# Side-chain swaps in a minibinder against a FliG domain protein

The binder covers a mostly helical surface on its target, a flagellar motor switch protein FliG C-terminal domain-containing protein from Candidatus Levybacteria. Aliphatic side chains mix with asparagines and serines across this surface, and acidic residues and lysines border it. The binder is a helical miniprotein of 75 residues.

Target sequence, which may be one domain of the protein: MKHKHFYSHLIQSTDITLEIAELDIQKQERVNLLSLFEVNIHASVVSAVLDELSPEDKKIFLKHLSEGNHKKLWQHLNQKIKNANRKIENTIKRVKKELLEDIQEAKKLKKKSKSF

Starting binder sequence: NFFDDFLKRLRRAAIRFFKNGTISVSDILSAAESLEELIIEEVPDDDDDDSEEDYIKSFIRFIRSLFRLILKTVR

Modelled complex:
């Protein structure tokens, strides 16, 4: 297996990894945040694909996903979903933006508590 | 029934967090793997979109809630 997920080439994790590394938390909590980020991305991408597919095509997609056959998976998505690559990339960007905003909100609350 | 088992696992992970003050990442990853198996093997033929979409979206909200919960421990 060359890549963990069929969409791995579309995701850049460097920025969120750096933001998490800047947090004053234990190493295990950093690992937990990164694991939850990965799970959120995966579930969101799968949900976005399923929202675009007919019931018959949902079963085909899930079969390719379970087999790890990324080539057939992409061939099928490109036949059935207009602009599949862009839609998946946009989903990843949206979820990443939301999680980065959660991190920034937590930093604001910490500063407020520390000032008081 | 398989959906019920998934929801019970998710609920137990939350209860363990509140009782022990720690998050079991292995329970979370196991729940995520169960969700993928559920989608693959239990997809309804009747095109019942409400049940499938509700479970996945509820799982996504739960995962984000855990992410936020860890962030509240930041000092």

All structures are computer models, and the effect of each swap on binding is calculated rather than measured.

Binder helix 3 supplies most of the starting interface, running from target D51 and S47, past A43 and L36, to L33 and I103. Helix 2 adds contacts with target residues including L62. Each swap is made in the working design, the best design so far, and compared with it. Only swaps that improve the prediction are carried forward.

## The middle of helix 3 and its junction with helix 2

The I63M swap reduces predicted binding and is dropped. In the middle of binder helix 3, I63 rests against target L36, V39 and N40. The methionine design yields no reliable model of the complex, so its contacts cannot be compared. A long, flexible side chain may fit this site less well than compact, branched isoleucine.

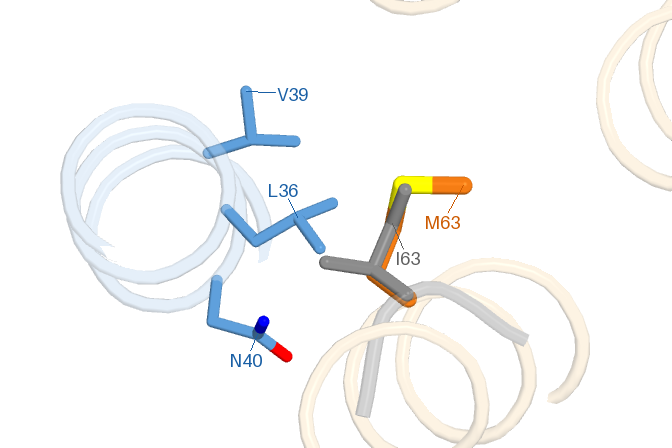
Binder swap I63M, with the old side chain in gray, the new one in orange and target L36, V39 and N40 in blue. These views use one predicted model apiece and draw its polar contacts as dashes; the text counts only contacts that most of the models share.

With D47S, predicted binding is essentially unchanged, and the starting design stands. Neither aspartate nor serine keeps a contact with the target from this position in the loop between binder helices 2 and 3, which suggests that the charge contributes little.

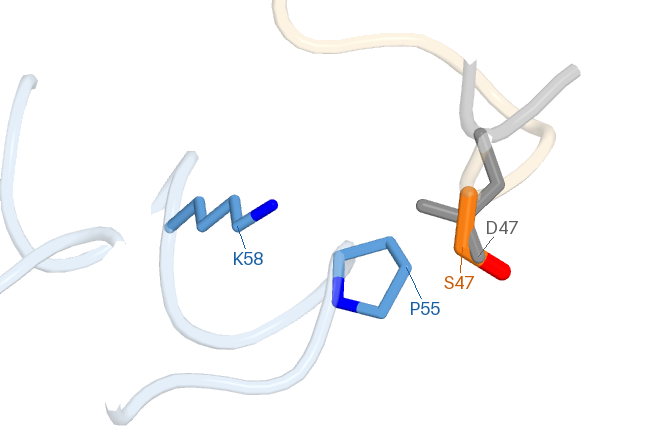
Binder swap D47S, shown with target P55 and K58.

P44A improves the modelled interface and gives a new working design. At the end of binder helix 2, proline has no lasting target contact, while alanine just grazes target K59. The neighboring binder residue V43 also gains contact with target L62. Proline constrains the backbone and lacks an amide hydrogen, so alanine may let the helix end settle more favorably against the target.

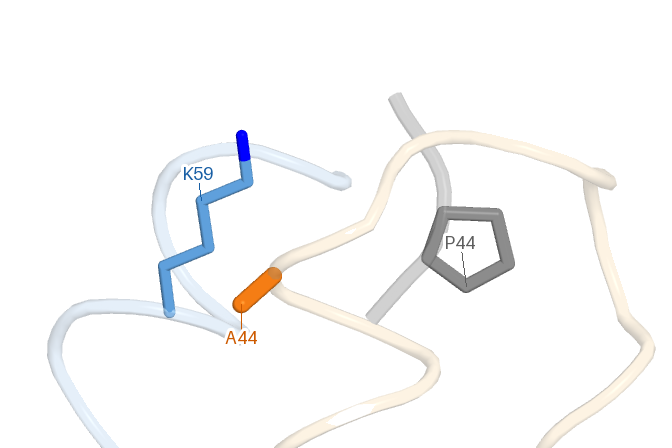
P44A near target K59, with the old binder superimposed on the new pose.

E53I is expected to enhance affinity and is retained alongside P44A. Early in binder helix 3, E53 forms a salt bridge with target K58 but also lies near the like charge of target D51. Isoleucine gives up the bridge and sits against target L50 and D51, while binder I70 gains contact with target N32. Replacing charge repulsion with nonpolar packing plausibly outweighs the lost ion pair.

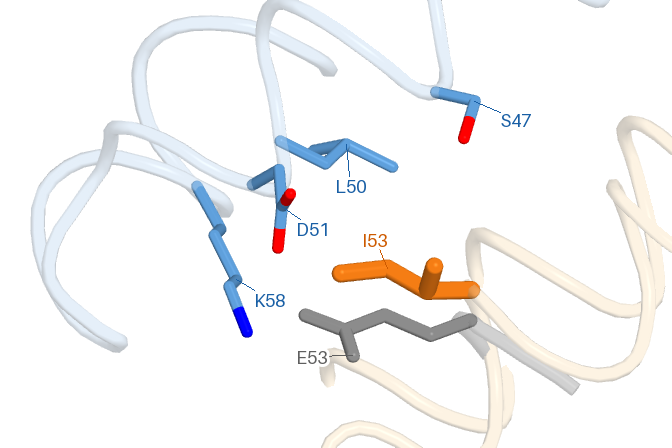
E53I among target S47, L50, D51 and K58.

## The binder's loops and the far end of helix 3

V74A makes no appreciable difference to predicted binding in this working design and is not adopted. Valine, in the binder's C-terminal tail, contacts target L23, I25 and K110, whereas alanine contacts I25 and E29. Binder R75 gains a hydrogen bond from its backbone to that of target Q26, but binder I70 loses target N32. These gains and losses may roughly cancel.

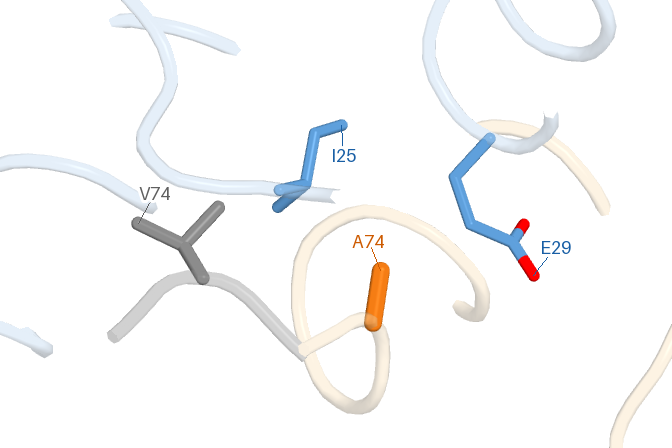
V74A beside target I25 and E29, with the old binder overlaid on the new pose.

The calculation is indifferent to D48E, so aspartate stays. In the loop before binder helix 3, D48 only brushes target P55, and glutamate makes no persistent contact. The swap preserves the charge and appears to sacrifice little.

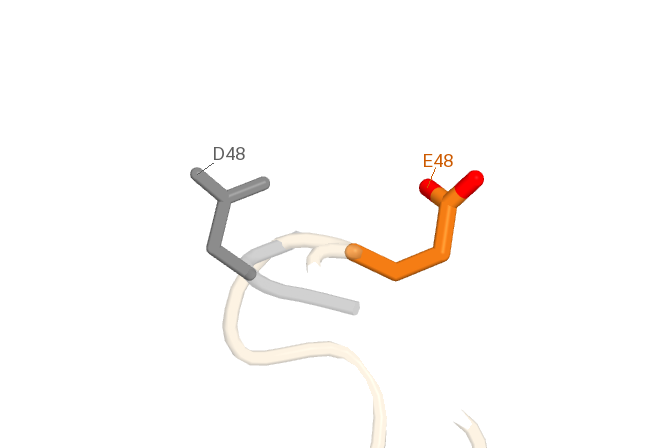
D48E with the old binder superimposed on the new pose and no target residue close enough to draw.

F67M leaves predicted binding about the same and is not kept. From binder helix 3, phenylalanine reaches target L33, L36, L99, D102 and I103. Methionine retains the leucines but exchanges D102 and I103 for F37 and N40, and binder L71 loses contact with target A106. This broad, largely nonpolar patch seems able to accommodate either an aromatic ring or a flexible hydrophobic chain.

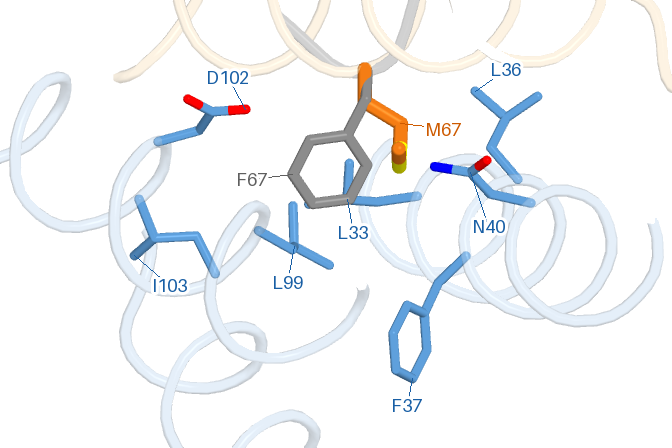
F67M surrounded by target L33, L36, F37, N40, L99, D102 and I103.

Predicted binding is effectively unchanged by V74Q, and the working design keeps valine. Of the target residues that valine meets, L23, I25 and K110, glutamine retains only I25. The binder's tail apparently tolerates a polar side chain, suggesting that valine's extra contacts bring little net benefit.

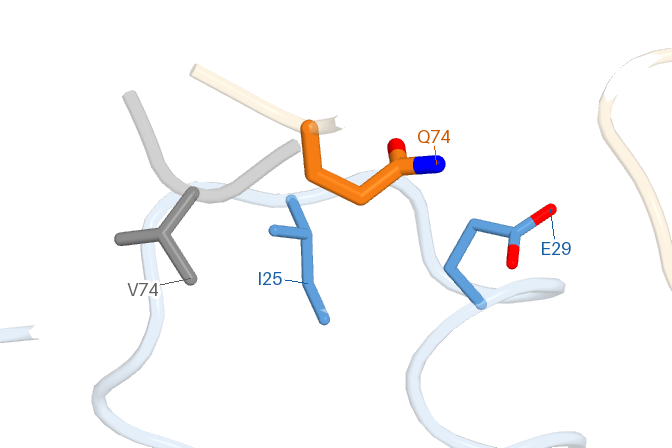
V74Q near target I25 and E29, with the old binder aligned to the new pose.

## Positions off the interface and the first half of helix 3

L29T is favored by the calculation and joins P44A+E53I in the working design. Neither leucine nor threonine at this position in binder helix 2 holds a contact with the target. Elsewhere, binder I70 loses its contact with target N32. The contacts do not explain the gain.

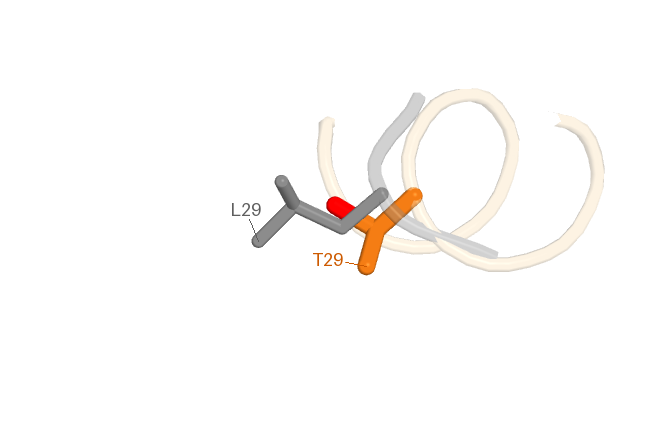
Binder swap L29T, with no target residue near enough to be drawn.

The modelled interface deteriorates with I53T, so isoleucine remains. Binder I53 lies against target L50 and D51, but the smaller, more polar threonine loses L50 and only skims D51. Isoleucine is thus preferred to both glutamate and threonine. Since threonine is also uncharged, nonpolar packing probably matters here in addition to relief of charge repulsion.

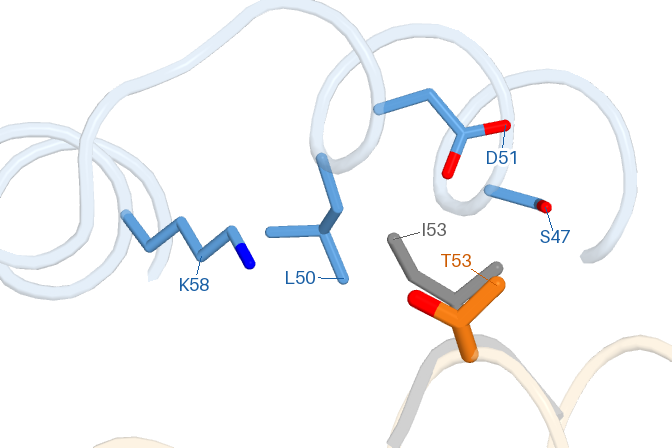
I53T shown with target S47, L50, D51 and K58.

I60Q is expected to reduce affinity and is set aside. On binder helix 3, I60 covers target A43 and S44. Glutamine keeps those contacts and adds hydrogen bonds to target N40 and S44. A polar group must shed water to enter an interface, and the new bonds may not repay that cost at a site that suits an aliphatic side chain.

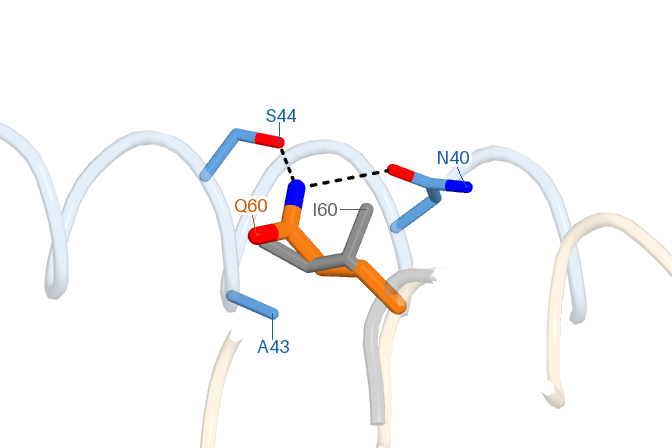
I60Q against target N40, A43 and S44.

Predicted binding is improved by R16D, making the working design P44A+E53I+L29T+R16D. The swap reverses a charge on binder helix 1, where neither residue consistently touches the target. Binder L66 also loses contact with target L36. An indirect effect on the binder's fold or overall charge is possible, but the contacts offer no explanation.

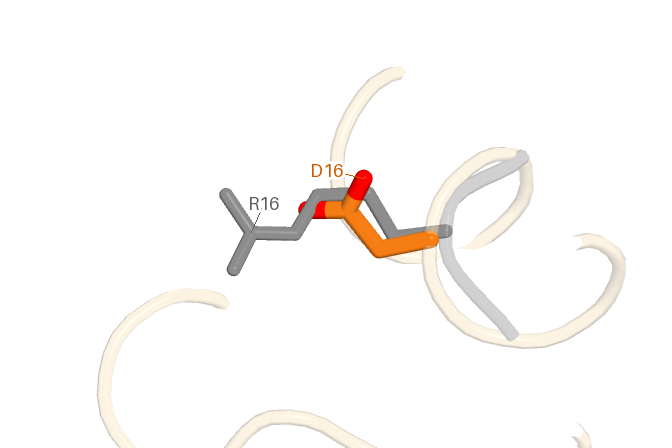
Binder swap R16D, with no target residue within drawing range.

## The two ends of the interface and its center

V74A, made in this working design, improves predicted binding and is carried forward. As before, the binder's tail trades target L23 and K110 for E29 while keeping I25, and binder R75 gains the backbone hydrogen bond to target Q26. The same swap is neutral before L29T and R16D are present. One difference is that the contact between binder I70 and target N32 has already gone with L29T, so it may no longer count as a cost, although this explanation is tentative.

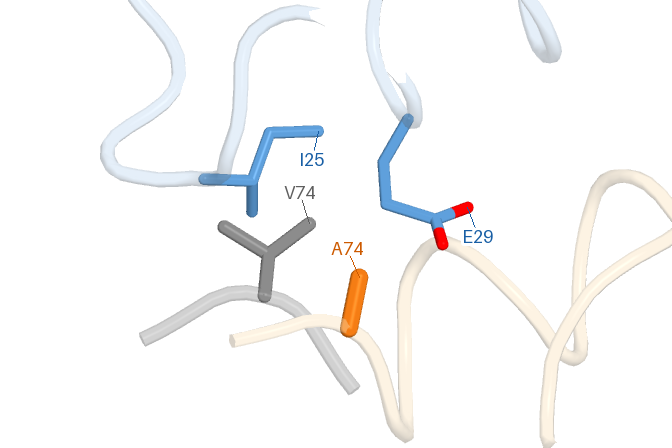
V74A with target I25 and E29, the old binder again placed onto the new pose.

D49L is strongly disfavored by the calculation and is discarded. Aspartate in the loop before binder helix 3 has no stable target contact, whereas leucine leans on target K58. Binder E36 gains a hydrogen bond to target H42, binder I40 meets target S66, and binder K57 forms a salt bridge with target D51. However, binder T22 loses its hydrogen bonds to target E29 and N32, and binder I23 also parts from N32. Such scattered changes suggest a shift in how the binder sits, at the expense of the loop between helices 1 and 2.

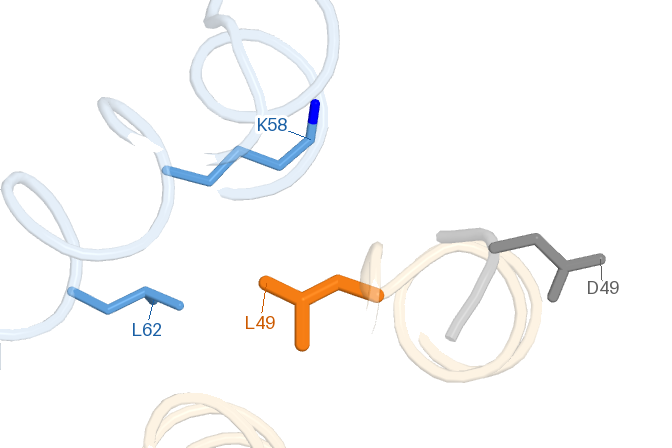
D49L near target K58 and L62, with the old binder overlaid on the new pose.

I63A greatly reduces predicted binding, and isoleucine is kept. Alanine scarcely reaches target L36, V39 and N40, against which binder I63 fits. Binder I28 and L66 gain contact with target L36, while binder I23 loses it and gains a backbone hydrogen bond to target N32. The hydrogen bonds of binder T22 are lost. Alanine probably leaves a gap that these rearrangements cannot offset, and the methionine result suggests that shape matters as well as bulk.

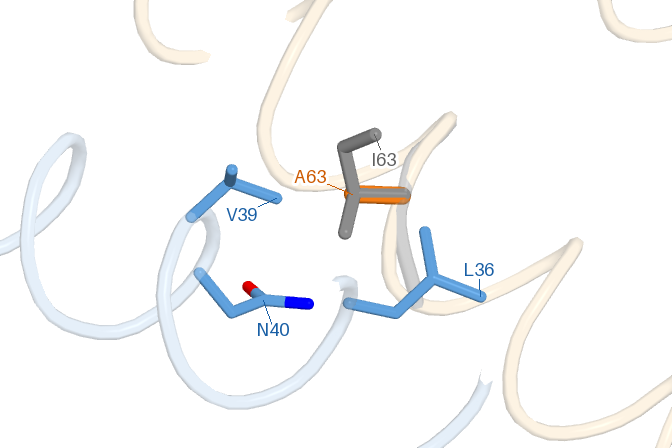
I63A facing target L36, V39 and N40.

R68Y has no clear effect on predicted binding and is not retained. Arginine on binder helix 3 lies against target D102 and forms a salt bridge with it, while tyrosine keeps only the packing. The bridge appears dispensable, perhaps because binder R64 also pairs with target D102.

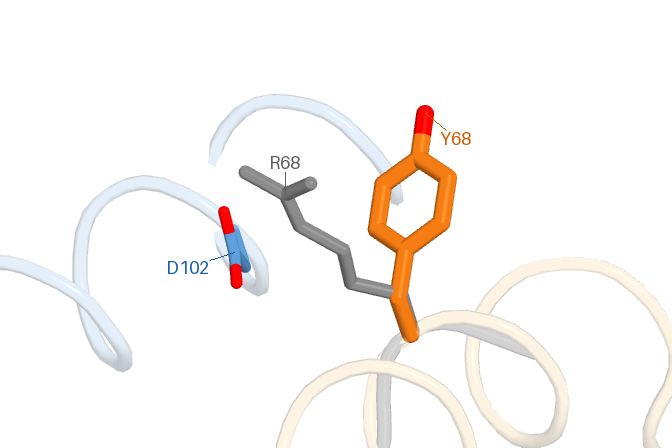
R68Y next to target D102.

With V43Y, the modelled interface deteriorates sharply, so valine stays. Near the end of binder helix 2, V43 nestles against target K58, K59 and L62. Tyrosine loses K59, and binder E36 gains contacts with target H42 and L65, including a hydrogen bond to H42. Binder T22 loses its hydrogen bonds, and binder I23 loses target N32. The ring may be too large for this site, displacing the binder enough to disturb a distant loop.

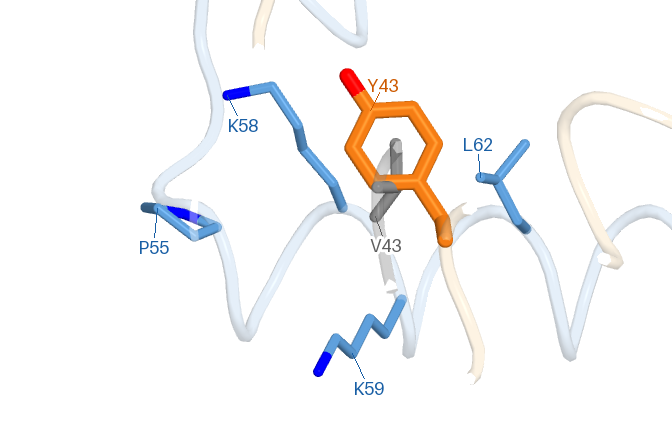
V43Y among target P55, K58, K59 and L62.

I60H is expected to reduce affinity substantially and is rejected. Where binder I60 covers target A43 and S44, histidine contacts N40 and forms a hydrogen bond to S44. Binder F59 also loses target A43, and the hydrogen bonds from binder T22 disappear. Glutamine and histidine both add hydrogen bonding at position 60 yet fare worse than isoleucine, which points to a preference for nonpolar packing. The rigid ring may be the harder of the two to accommodate.

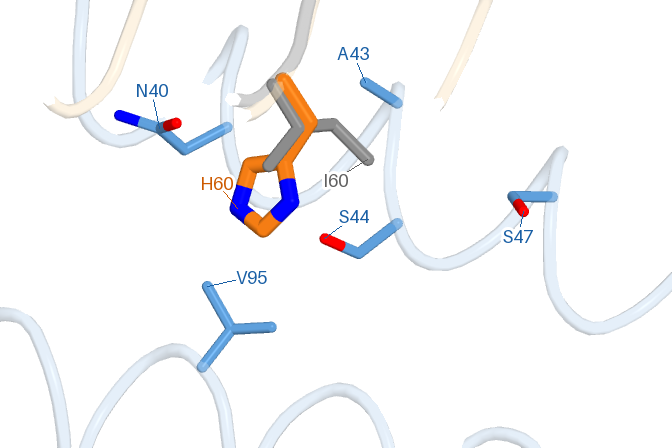
I60H with target N40, A43, S44, S47 and V95.

I23V leaves predicted binding much as it is and is not adopted. In the loop between binder helices 1 and 2, isoleucine touches target N32 and L36, while the shorter valine reaches only N32. Binder I28 takes up contact with target L36, and binder A74 gains a backbone hydrogen bond to target K110, which may compensate.

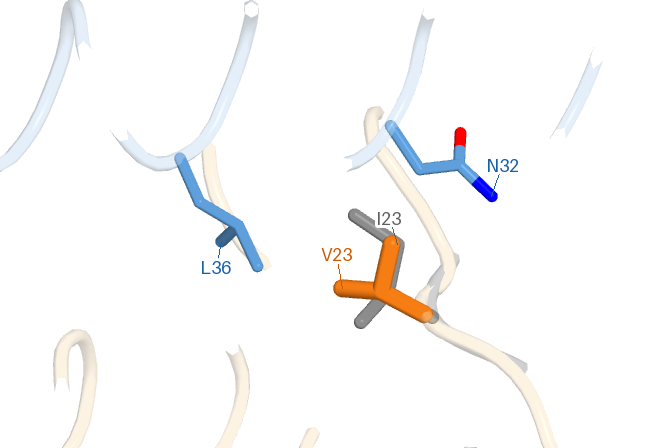
I23V beside target N32 and L36.

## The complete interface

The best design overall is R16D+L29T+P44A+E53I+V74A. Its predicted binding is greatly improved over the starting design, and its interface is modelled with confidence.

Final binder sequence: NFFDDFLKRLRRAAIDFFKNGTISVSDITSAAESLEELIIEEVADDDDDDSEIDYIKSFIRFIRSLFRLILKTAR

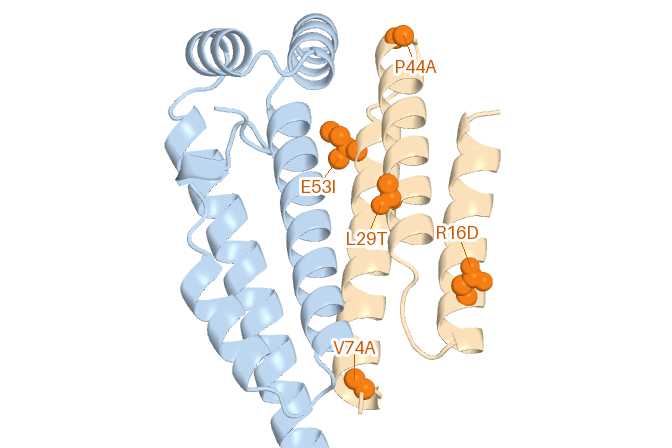
The whole final complex, with the target in pale blue, the binder in pale orange and side chains that differ from the start as orange spheres.

The predictions favor a binder that lays a hydrophobic face of helix 3 along the target. Isoleucine is preferred among the residues tried at binder position 53, against target L50 and D51, at position 60, against A43 and S44, and at position 63, against L36, V39 and N40. Binder position 67 accepts either phenylalanine or methionine. Binder I56, F59, I70 and L71 extend this face, and binder R64 pairs with target E98 and D102, although none of these is tested by a swap.

Toward the edges, the calculation favors compact binder residues: valine over tyrosine at 43, alanine over proline at 44 and, depending on the rest of the sequence, alanine at 74. It also favors binder D16 and T29 without direct target contact, and tolerates the swaps tried at 23, 47, 48 and 68.

The predictions argue against glutamate or threonine at binder position 53, polar replacements at 60, alanine or methionine at 63, a bulky ring at 43 and leucine at 49. Every strongly disfavored design also loses the hydrogen bonds from binder T22 to target E29 and N32. No swap isolates their contribution, but the pattern favors designs that keep this loop seated while helix 3 packs closely against the target.